Mutating a nanobody against an antibiotic biosynthesis monooxygenase

The surface this nanobody covers on the Acrocarpospora antibiotic biosynthesis monooxygenase runs from a helical stretch, through a proline-containing loop, into a beta strand. It mixes nonpolar side chains with charged ones. Structures and outcomes here are all computed, not measured: each effect reflects how a predicted interface is rated.

Target: MPNIGLIARIEAKPEYAEQVAKLLRDAVALAHEEDFTVHWYAFRESETTFGLFDTFNNEDGRTSHMEGKIARALLGAADTMLAEPPDIRPVDLLGTK

Starting nanobody: QVQLQESGGGLVQAGGSLRLSCTVSGRTDSIFIMGWFRQAAGKGREFVAAMYLPIGATYHTDSVKGRFTISKDSAKNTMYLQMNSLKPEDTAVYYCAHKSGPGGSSRSEGNYNWGQGTQVTVSS

Structure prediction before any mutation:
Amino acid sequence: MPNIGLIARIEAKPEYAEQVAKLLRDAVALAHEEDFTVHWYAFRESETTFGLFDTFNNEDGRTSHMEGKIARALLGAADTMLAEPPDIRPVDLLGTK
Amino acid sequence: QVQLQESGGGLVQAGGSLRLSCTVSGRTDSIFIMGWFRQAAGKGREFVAAMYLPIGATYHTDSVKGRFTISKDSAKNTMYLQMNSLKPEDTAVYYCAHKSGPGGSSRSEGNYNWGQGTQVTVSS
């Protein structure tokens, strides 16, 4: 059962909104490669606002995710495609189903 | 716990340079983001630059791109903000900040934990 997670808020520049959506949609395959990432959700809140919610069994898994291909792709695109720096917040899980 | 100590502020002429330092101690392996914010008199804090750890990817706000560079010396546990081509509008108190794992107590806004700040004044 996962104990911890990451919540990310991603604000795209309007002209890159569909490219950010595609980047996140394409990242599903990369998430499947990450044995240390238990759950991975990418979602869209509005035309330009997106989010990620990821869960891990321990801090090593969370660190491995932040070294992984998804994190590198998103952070590498941030300067070009995002209107704000990605807001990434660690969380403790209080419960899961 | 993570402790932050800023230094390197001061008075400089427009067009000049300063390098701000932020020495970090405590549980530095729990830090996901290090950054710099600034606050001009009578204004709110605004984002300047961030570094996402462990890979070291950086993000700079548009008004400082090409002039300011965030960097890190892991051996000294020190983050830097190199500020070149300074303008009077860069005058502010500059704050080093970090995000770390949950349960870190300290003052924060948007889950950042802030240092004391260092004044940078750019004369015209």
């Amino acid at each position: 059962m996962p104990n911890i997670g990451l919540i990310a808020r991603i604000e795209a520049k309007p002209e890159y909104a569909e490219q950010v959506a595609k980047l996140l949609r394409d990242a599903v395959a990369l998430a499947h490669e990450e044995d240390f990432t238990v759950h991975w959700y990418a979602f869209r809140e509005s035309e330009t606002t997106f989010g990620l919610f990821d869960t891990f069994n321990n801090e090593d898994g969370r660190t491995s995710h932040m070294e992984g291909k998804i994190a590198r792709a998103l952070l590498g695109a941030a300067d070009t495609m995002l209107a704000e720096p990605p807001d990434i917040r660690p969380v403790d899980l209080l419960g899961t189903k | 716990q993570v402790q932050l100590q800023e230094s390197g502020g001061g008075l400089v002429q427009a067009g000049g340079s300063l390098r701000l330092s932020c020495t970090v101690s405590g549980r530095t392996d729990s830090i996901f983001i290090m950054g710099w914010f600034r606050q001009a008199a009578g204004k709110g804090r605004e984002f300047v630059a961030a570094m996402y750890l462990p890979i070291g990817a950086t993000y700079h706000t548009d008004s400082v791109k090409g002039r300011f560079t965030i960097s890190k010396d892991s051996a000294k546990n020190t983050m830097y903000l190199q500020m070149n081509s300074l303008k009077p509008e860069d005058t502010a108190v500059y704050y080093c900040a970090h995000k770390s794992g949950p349960g870190g107590s300290s003052r924060s806004e948007g889950n950042y934990n802030w240092g004391q700040g260092t004044q940078v004044t750019v004369s015209s």

Numbering is sequential along each chain and follows no antibody scheme. At the start, the binder's CDR1 meets target R62, M66, I88 and P90. CDR2 lies across the helical stretch and the loop around P85, and CDR3 reaches the strand from D87 onward. Each trial mutates the working design, the best so far, and is compared with it.

The first trial, R27L in CDR1, gives a poorer predicted binder. Binder R27 has no stable contact with the target, yet with leucine there the complex cannot be modelled reliably. The contacts do not explain this loss.

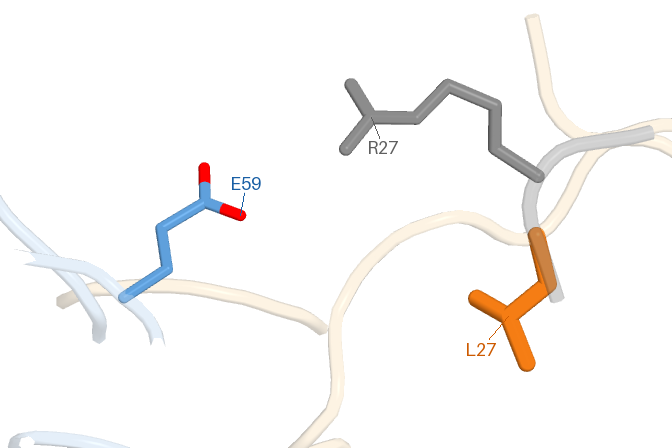
R27L near target E59, with the variant overlaid on the earlier pose; in close-ups the old side chain is gray, the new one orange and target residues blue. In every panel, a dashed line is a polar contact in that particular model; the text follows the consensus of the predictions, so the two can differ.

I55V in CDR2 together with G110Y in CDR3 also makes a poorer predicted binder. Binder I55 rests against target E67 and R72, while G110 only grazes D87. Valine shortens one side chain and tyrosine adds a ring where there was none, but the variant has no dependable placement to show which matters.

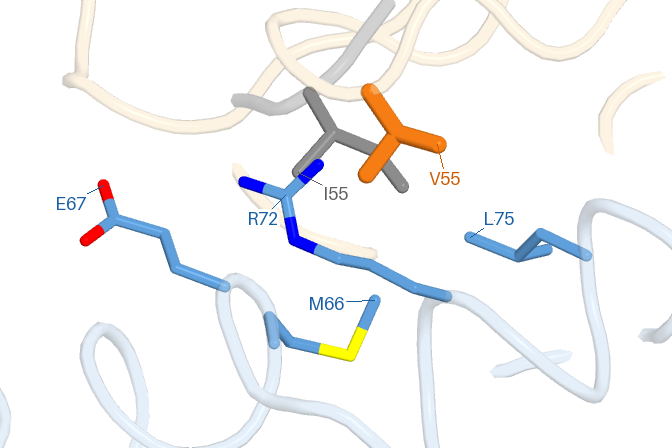
I55V beside target M66, E67, R72 and L75.

With I55V alone, the design is again a poorer predicted binder, and its position on the target is uncertain. The valine is therefore enough to cause a loss. In this pose, isoleucine's extra carbon may be needed to reach the nonpolar stems of target E67 and R72.

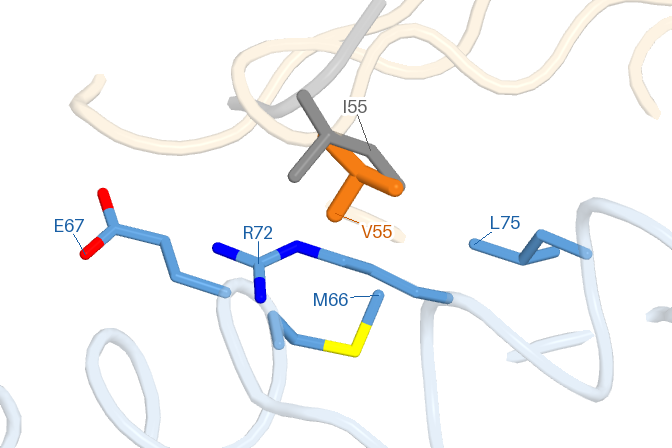
I55V with target M66, E67, R72 and L75 around it.

Next, F32Y in CDR1 and P102Y in CDR3 yield a better predicted binder, and the nanobody shifts on the target. Binder F32 touched target R62, M66 and P90, whereas Y32 keeps only M66. Position 102 leaves P90, V91 and D92 to lie against L6, R62 and M66, donating a hydrogen bond to E59. Tyrosine plausibly suits this patch by offering both a broad ring and a polar tip.

Elsewhere, binder H60 gains a hydrogen bond to target D79, and S105 settles against D87 with a backbone hydrogen bond. Binder Y52 loses its contacts with P86 and I88, including its hydrogen bond to the P86 backbone. Neither mutation can be credited separately, and both enter the working design.

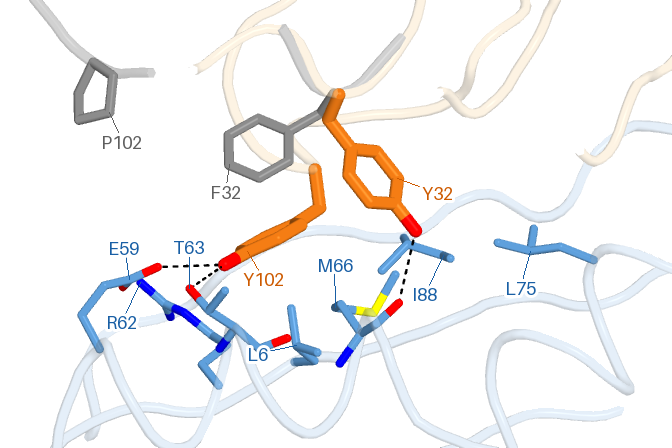
P102Y and F32Y among target L6, E59, R62, T63, M66, L75 and I88, with the old binder overlaid on the new pose.

Y52W in CDR2 with G103Y in CDR3 produces a better predicted binder. Binder Y52 was touching only target L75, and the larger tryptophan extends to P85 and P86 as well. G103 merely brushed I88 and P90, while Y103 rests against P90. Aromatic faces pair well with proline rings, so either could account for the gain. Both are carried forward.

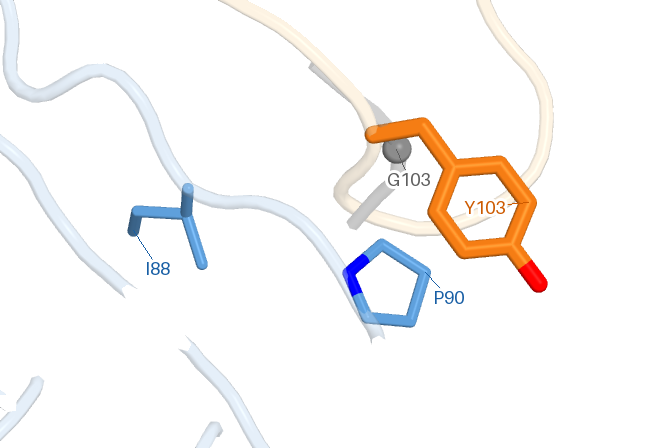
G103Y next to target I88 and P90.

After Y103N and S106E, both in CDR3, the design is a much poorer predicted binder, with no reliable docking. Asparagine removes the binder ring that covered target P90. Glutamate replaces a small serine against P85 with a negative charge, close in sequence to the acidic E84 and D87. Either change could be responsible.

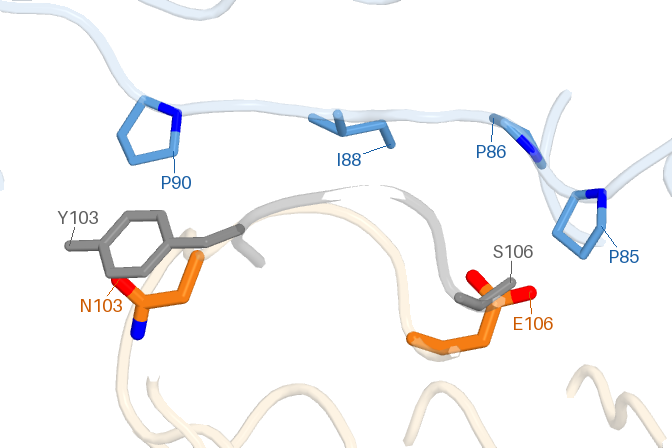
Y103N and S106E with target P85, P86, I88 and P90.

A much poorer predicted binder also comes from W52L with S105R. Binder W52 spanned target L75, P85 and P86, and S105 sat against D87, hydrogen bonding through its backbone. No trustworthy pose remains. Leucine may be too small to span that patch, and arginine, though opposite in charge to D87, may be too long for so close an approach.

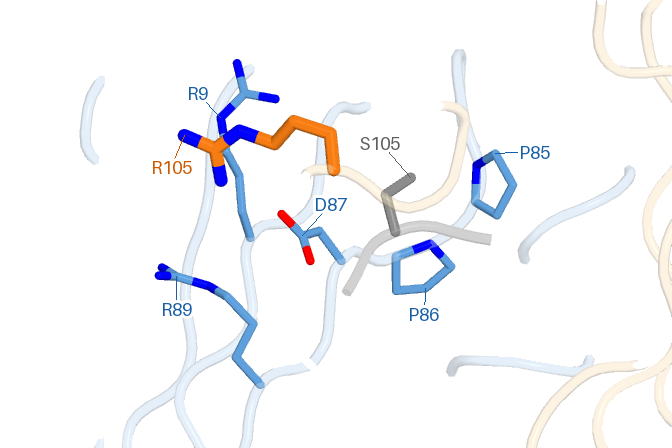
S105R near target R9, P85, P86, D87 and R89, with the variant overlaid on the earlier pose.

Y59V in CDR2 and Y102V in CDR3 leave a far poorer predicted binder that cannot be placed with confidence. Binder Y59 lay against target A78, D79, E84 and P85 and hydrogen bonded to the backbone of L82 and A83. Y102, by now, rested on M66 alone. Valine offers neither a ring nor a hydroxyl, but the two losses cannot be separated.

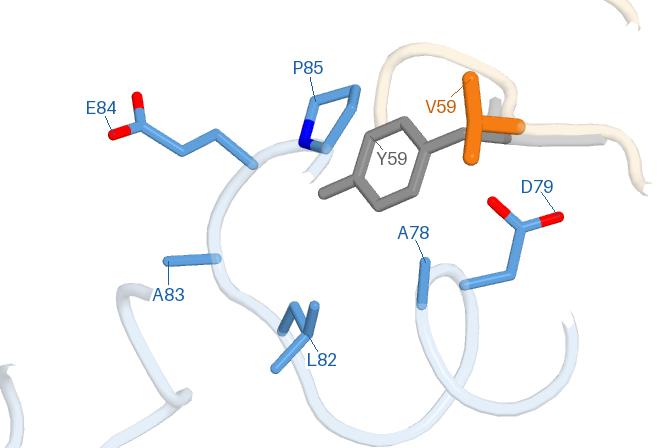
Y59V among target A78, D79, L82, A83, E84 and P85.

The pair W52V and S105K is a far poorer predicted binder, again without a credible pose. The binder gives up its tryptophan over target L75, P85 and P86 and takes on a long cation beside D87. This repeats the pattern of W52L with S105R, so it still does not distinguish lost coverage from crowding.

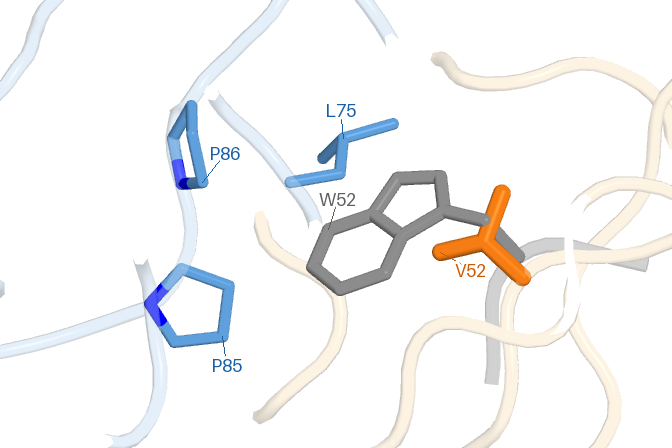
W52V facing target L75, P85 and P86.

I55V, tried on the current working design, is neither a better nor a poorer predicted binder. Binder I55 now touches target R72 and L75, and valine keeps both. The mutation that hurt the starting design is thus tolerated here, perhaps because the pose has moved or the added aromatics support it. The working design keeps isoleucine.

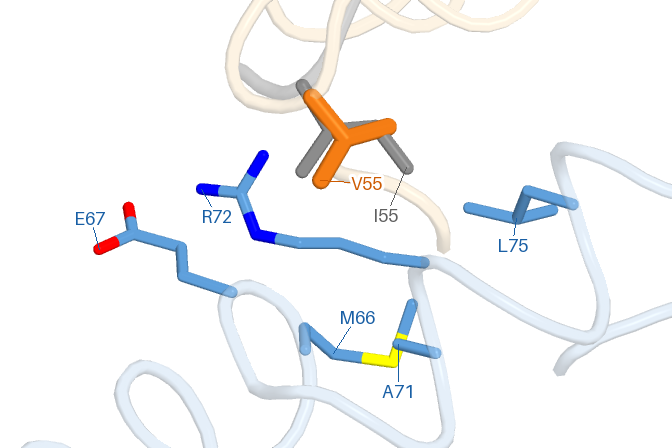
I55V alongside target M66, E67, A71, R72 and L75.

Y59R on its own makes a much poorer predicted binder, and no convincing complex emerges. Binder Y59 fitted between target A78, D79, E84 and P85 while bonding to the loop backbone. Arginine might seem a match for those acidic neighbors, but the result suggests that a rigid ring with a well-placed hydroxyl matters more than complementary charge.

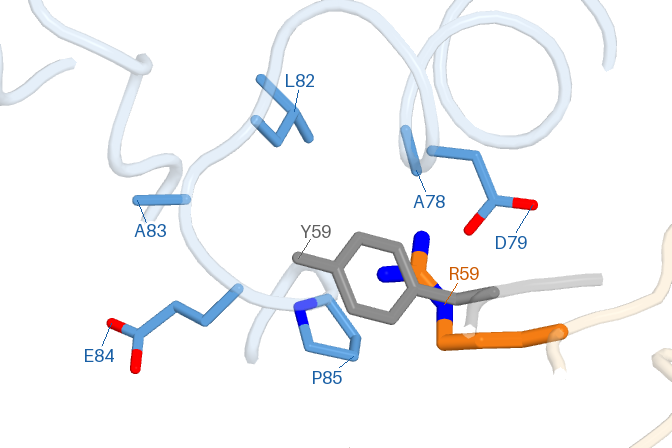
Y59R with target A78, D79, L82, A83, E84 and P85.

Combining Y59D with R107P in CDR3 gives a much poorer predicted binder whose placement is unresolved. Aspartate removes the same binder tyrosine and would bring negative charge near target D79 and E84. Proline replaces an arginine that lay along E84 and P85, and it restricts the backbone. Losing Y59 may be sufficient, so the proline's share is unknown.

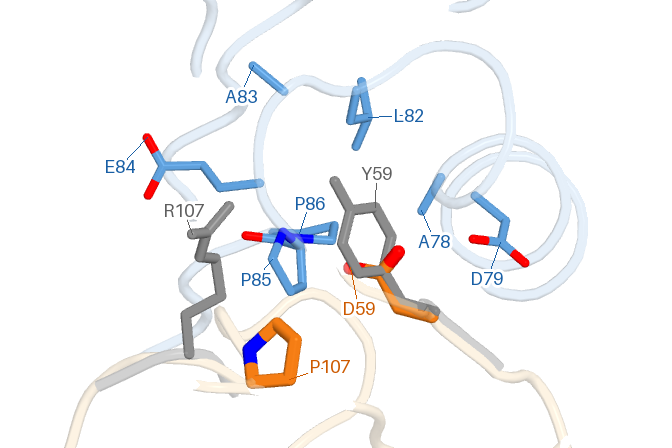
Y59D and R107P near target A78, D79, L82, A83, E84, P85 and P86, with the variant overlaid on the earlier pose.

Y102F leaves an essentially unchanged predicted binder. Both rings rest on target M66, and the earlier hydrogen bond to E59 is already absent from the working design. The binder's hydroxyl appears dispensable in this pose. Tyrosine stays.

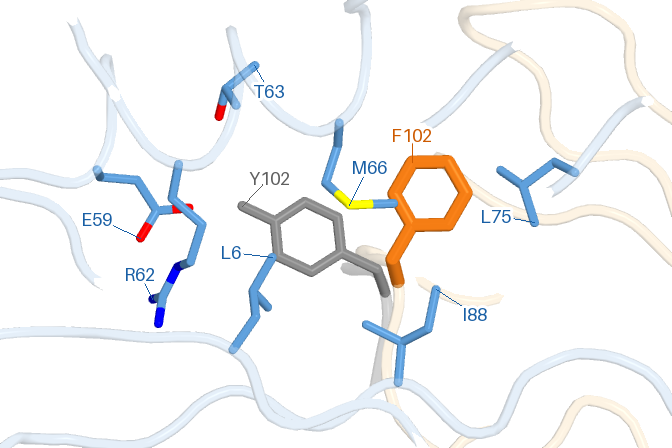
Y102F amid target L6, E59, R62, T63, M66, L75 and I88.

With Y103F, the design is about as good a predicted binder as before. Phenylalanine covers target P90 just as tyrosine does, which suggests that the ring provides the useful contact. The working design retains Y103.

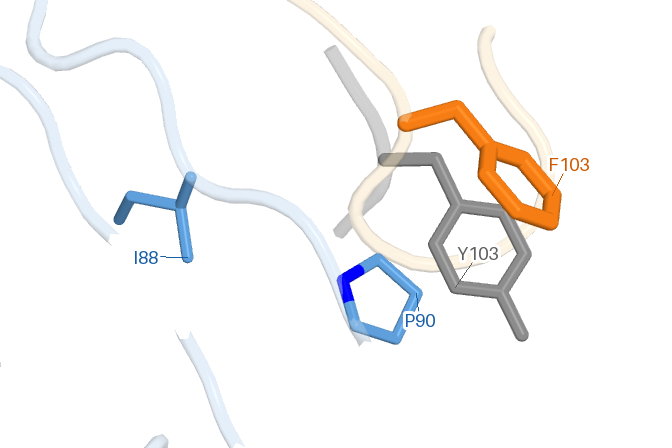
Y103F beside target I88 and P90.

I55L together with S106K results in a far poorer predicted binder. The pose moves, and binder L55 keeps target R72 but loses L75, while K106 lacks the hold that serine had on P85. Binder G104 loses its backbone hydrogen bond to I88, S105 parts from D87, and R107 comes close to the like-charged R89. CDR3 appears to slip off the target strand, though either mutation could set that off.

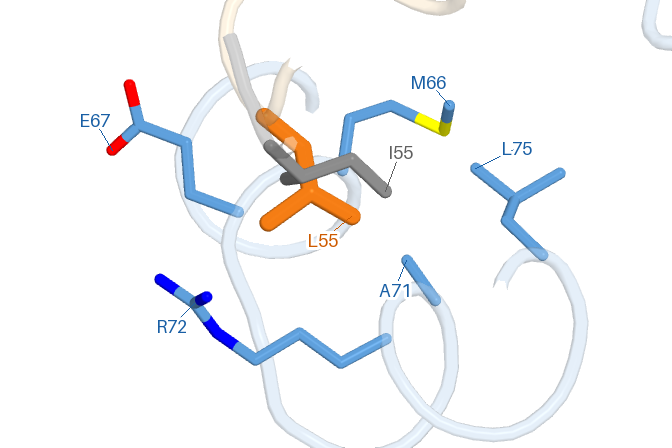
I55L near target M66, E67, A71, R72 and L75.

S105A gives a better predicted binder. Binder S105 lay against target D87 and hydrogen bonded to it through the backbone. A105 instead touches P85 and forms a backbone-to-backbone hydrogen bond with P86. Binder Y59 adds contact with L82, and Y102 now meets I88 and hydrogen bonds to D87, while W52 and S106 lose P85. A small nonpolar side chain probably lets CDR3 sit more snugly against the target's prolines. The mutation is kept.

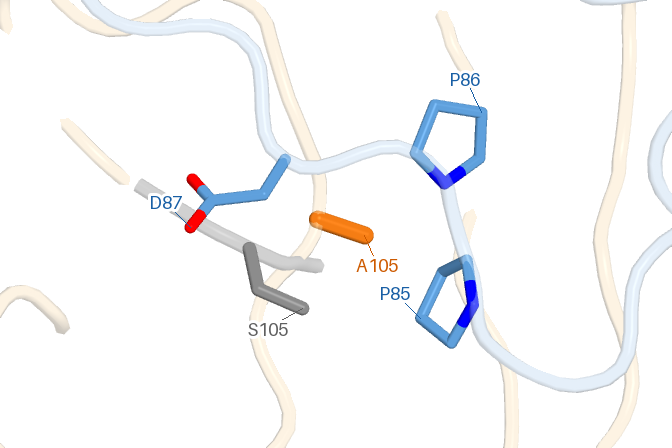
S105A with target P85, P86 and D87.

This last working design is the best overall, carrying F32Y, Y52W, P102Y, G103Y and S105A. It is a far better predicted binder than the start, although confidence in its modelled interface is only moderate.

Final nanobody: QVQLQESGGGLVQAGGSLRLSCTVSGRTDSIYIMGWFRQAAGKGREFVAAMWLPIGATYHTDSVKGRFTISKDSAKNTMYLQMNSLKPEDTAVYYCAHKSGYYGASRSEGNYNWGQGTQVTVSS

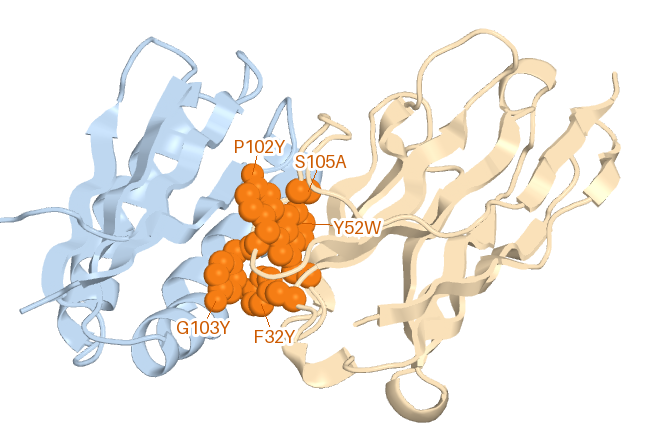
The whole final complex, with the target pale blue, the binder pale orange and side chains that differ from the start as orange spheres.

For this target, the predictions favor aromatic coverage of nonpolar patches and close hydrogen bonding to exposed backbone. The clearest case is tyrosine at binder 59, lying against target A78, D79 and P85 and bonding to the backbone from L82 to E84. Tryptophan at 52 covers L75 and P86. Rings at 102 and 103 are also favored: Y102 ends up along I88, R89 and P90, and Y103 against L6, R62, M66 and I88. Phenylalanine was tolerated at each, but only before that rearrangement.

Small residues suit the next CDR3 positions, with G104 and A105 pairing with the backbone of target I88 and P86. Isoleucine at binder 55 covers R72 and L75, and valine's fit there depends on the rest of the design. Binder Y32 holds M66, while framework H60 and K65 engage D79 and D62 pairs with K13, although those framework positions are untested.

The predictions argue against replacing Y59, even with a charge that complements the target, and against R27L, for reasons unknown. They also disfavor shrinking the rings at 52, 102 and 103 or placing long charged side chains at 105 and 106, though that evidence comes entirely from paired mutations.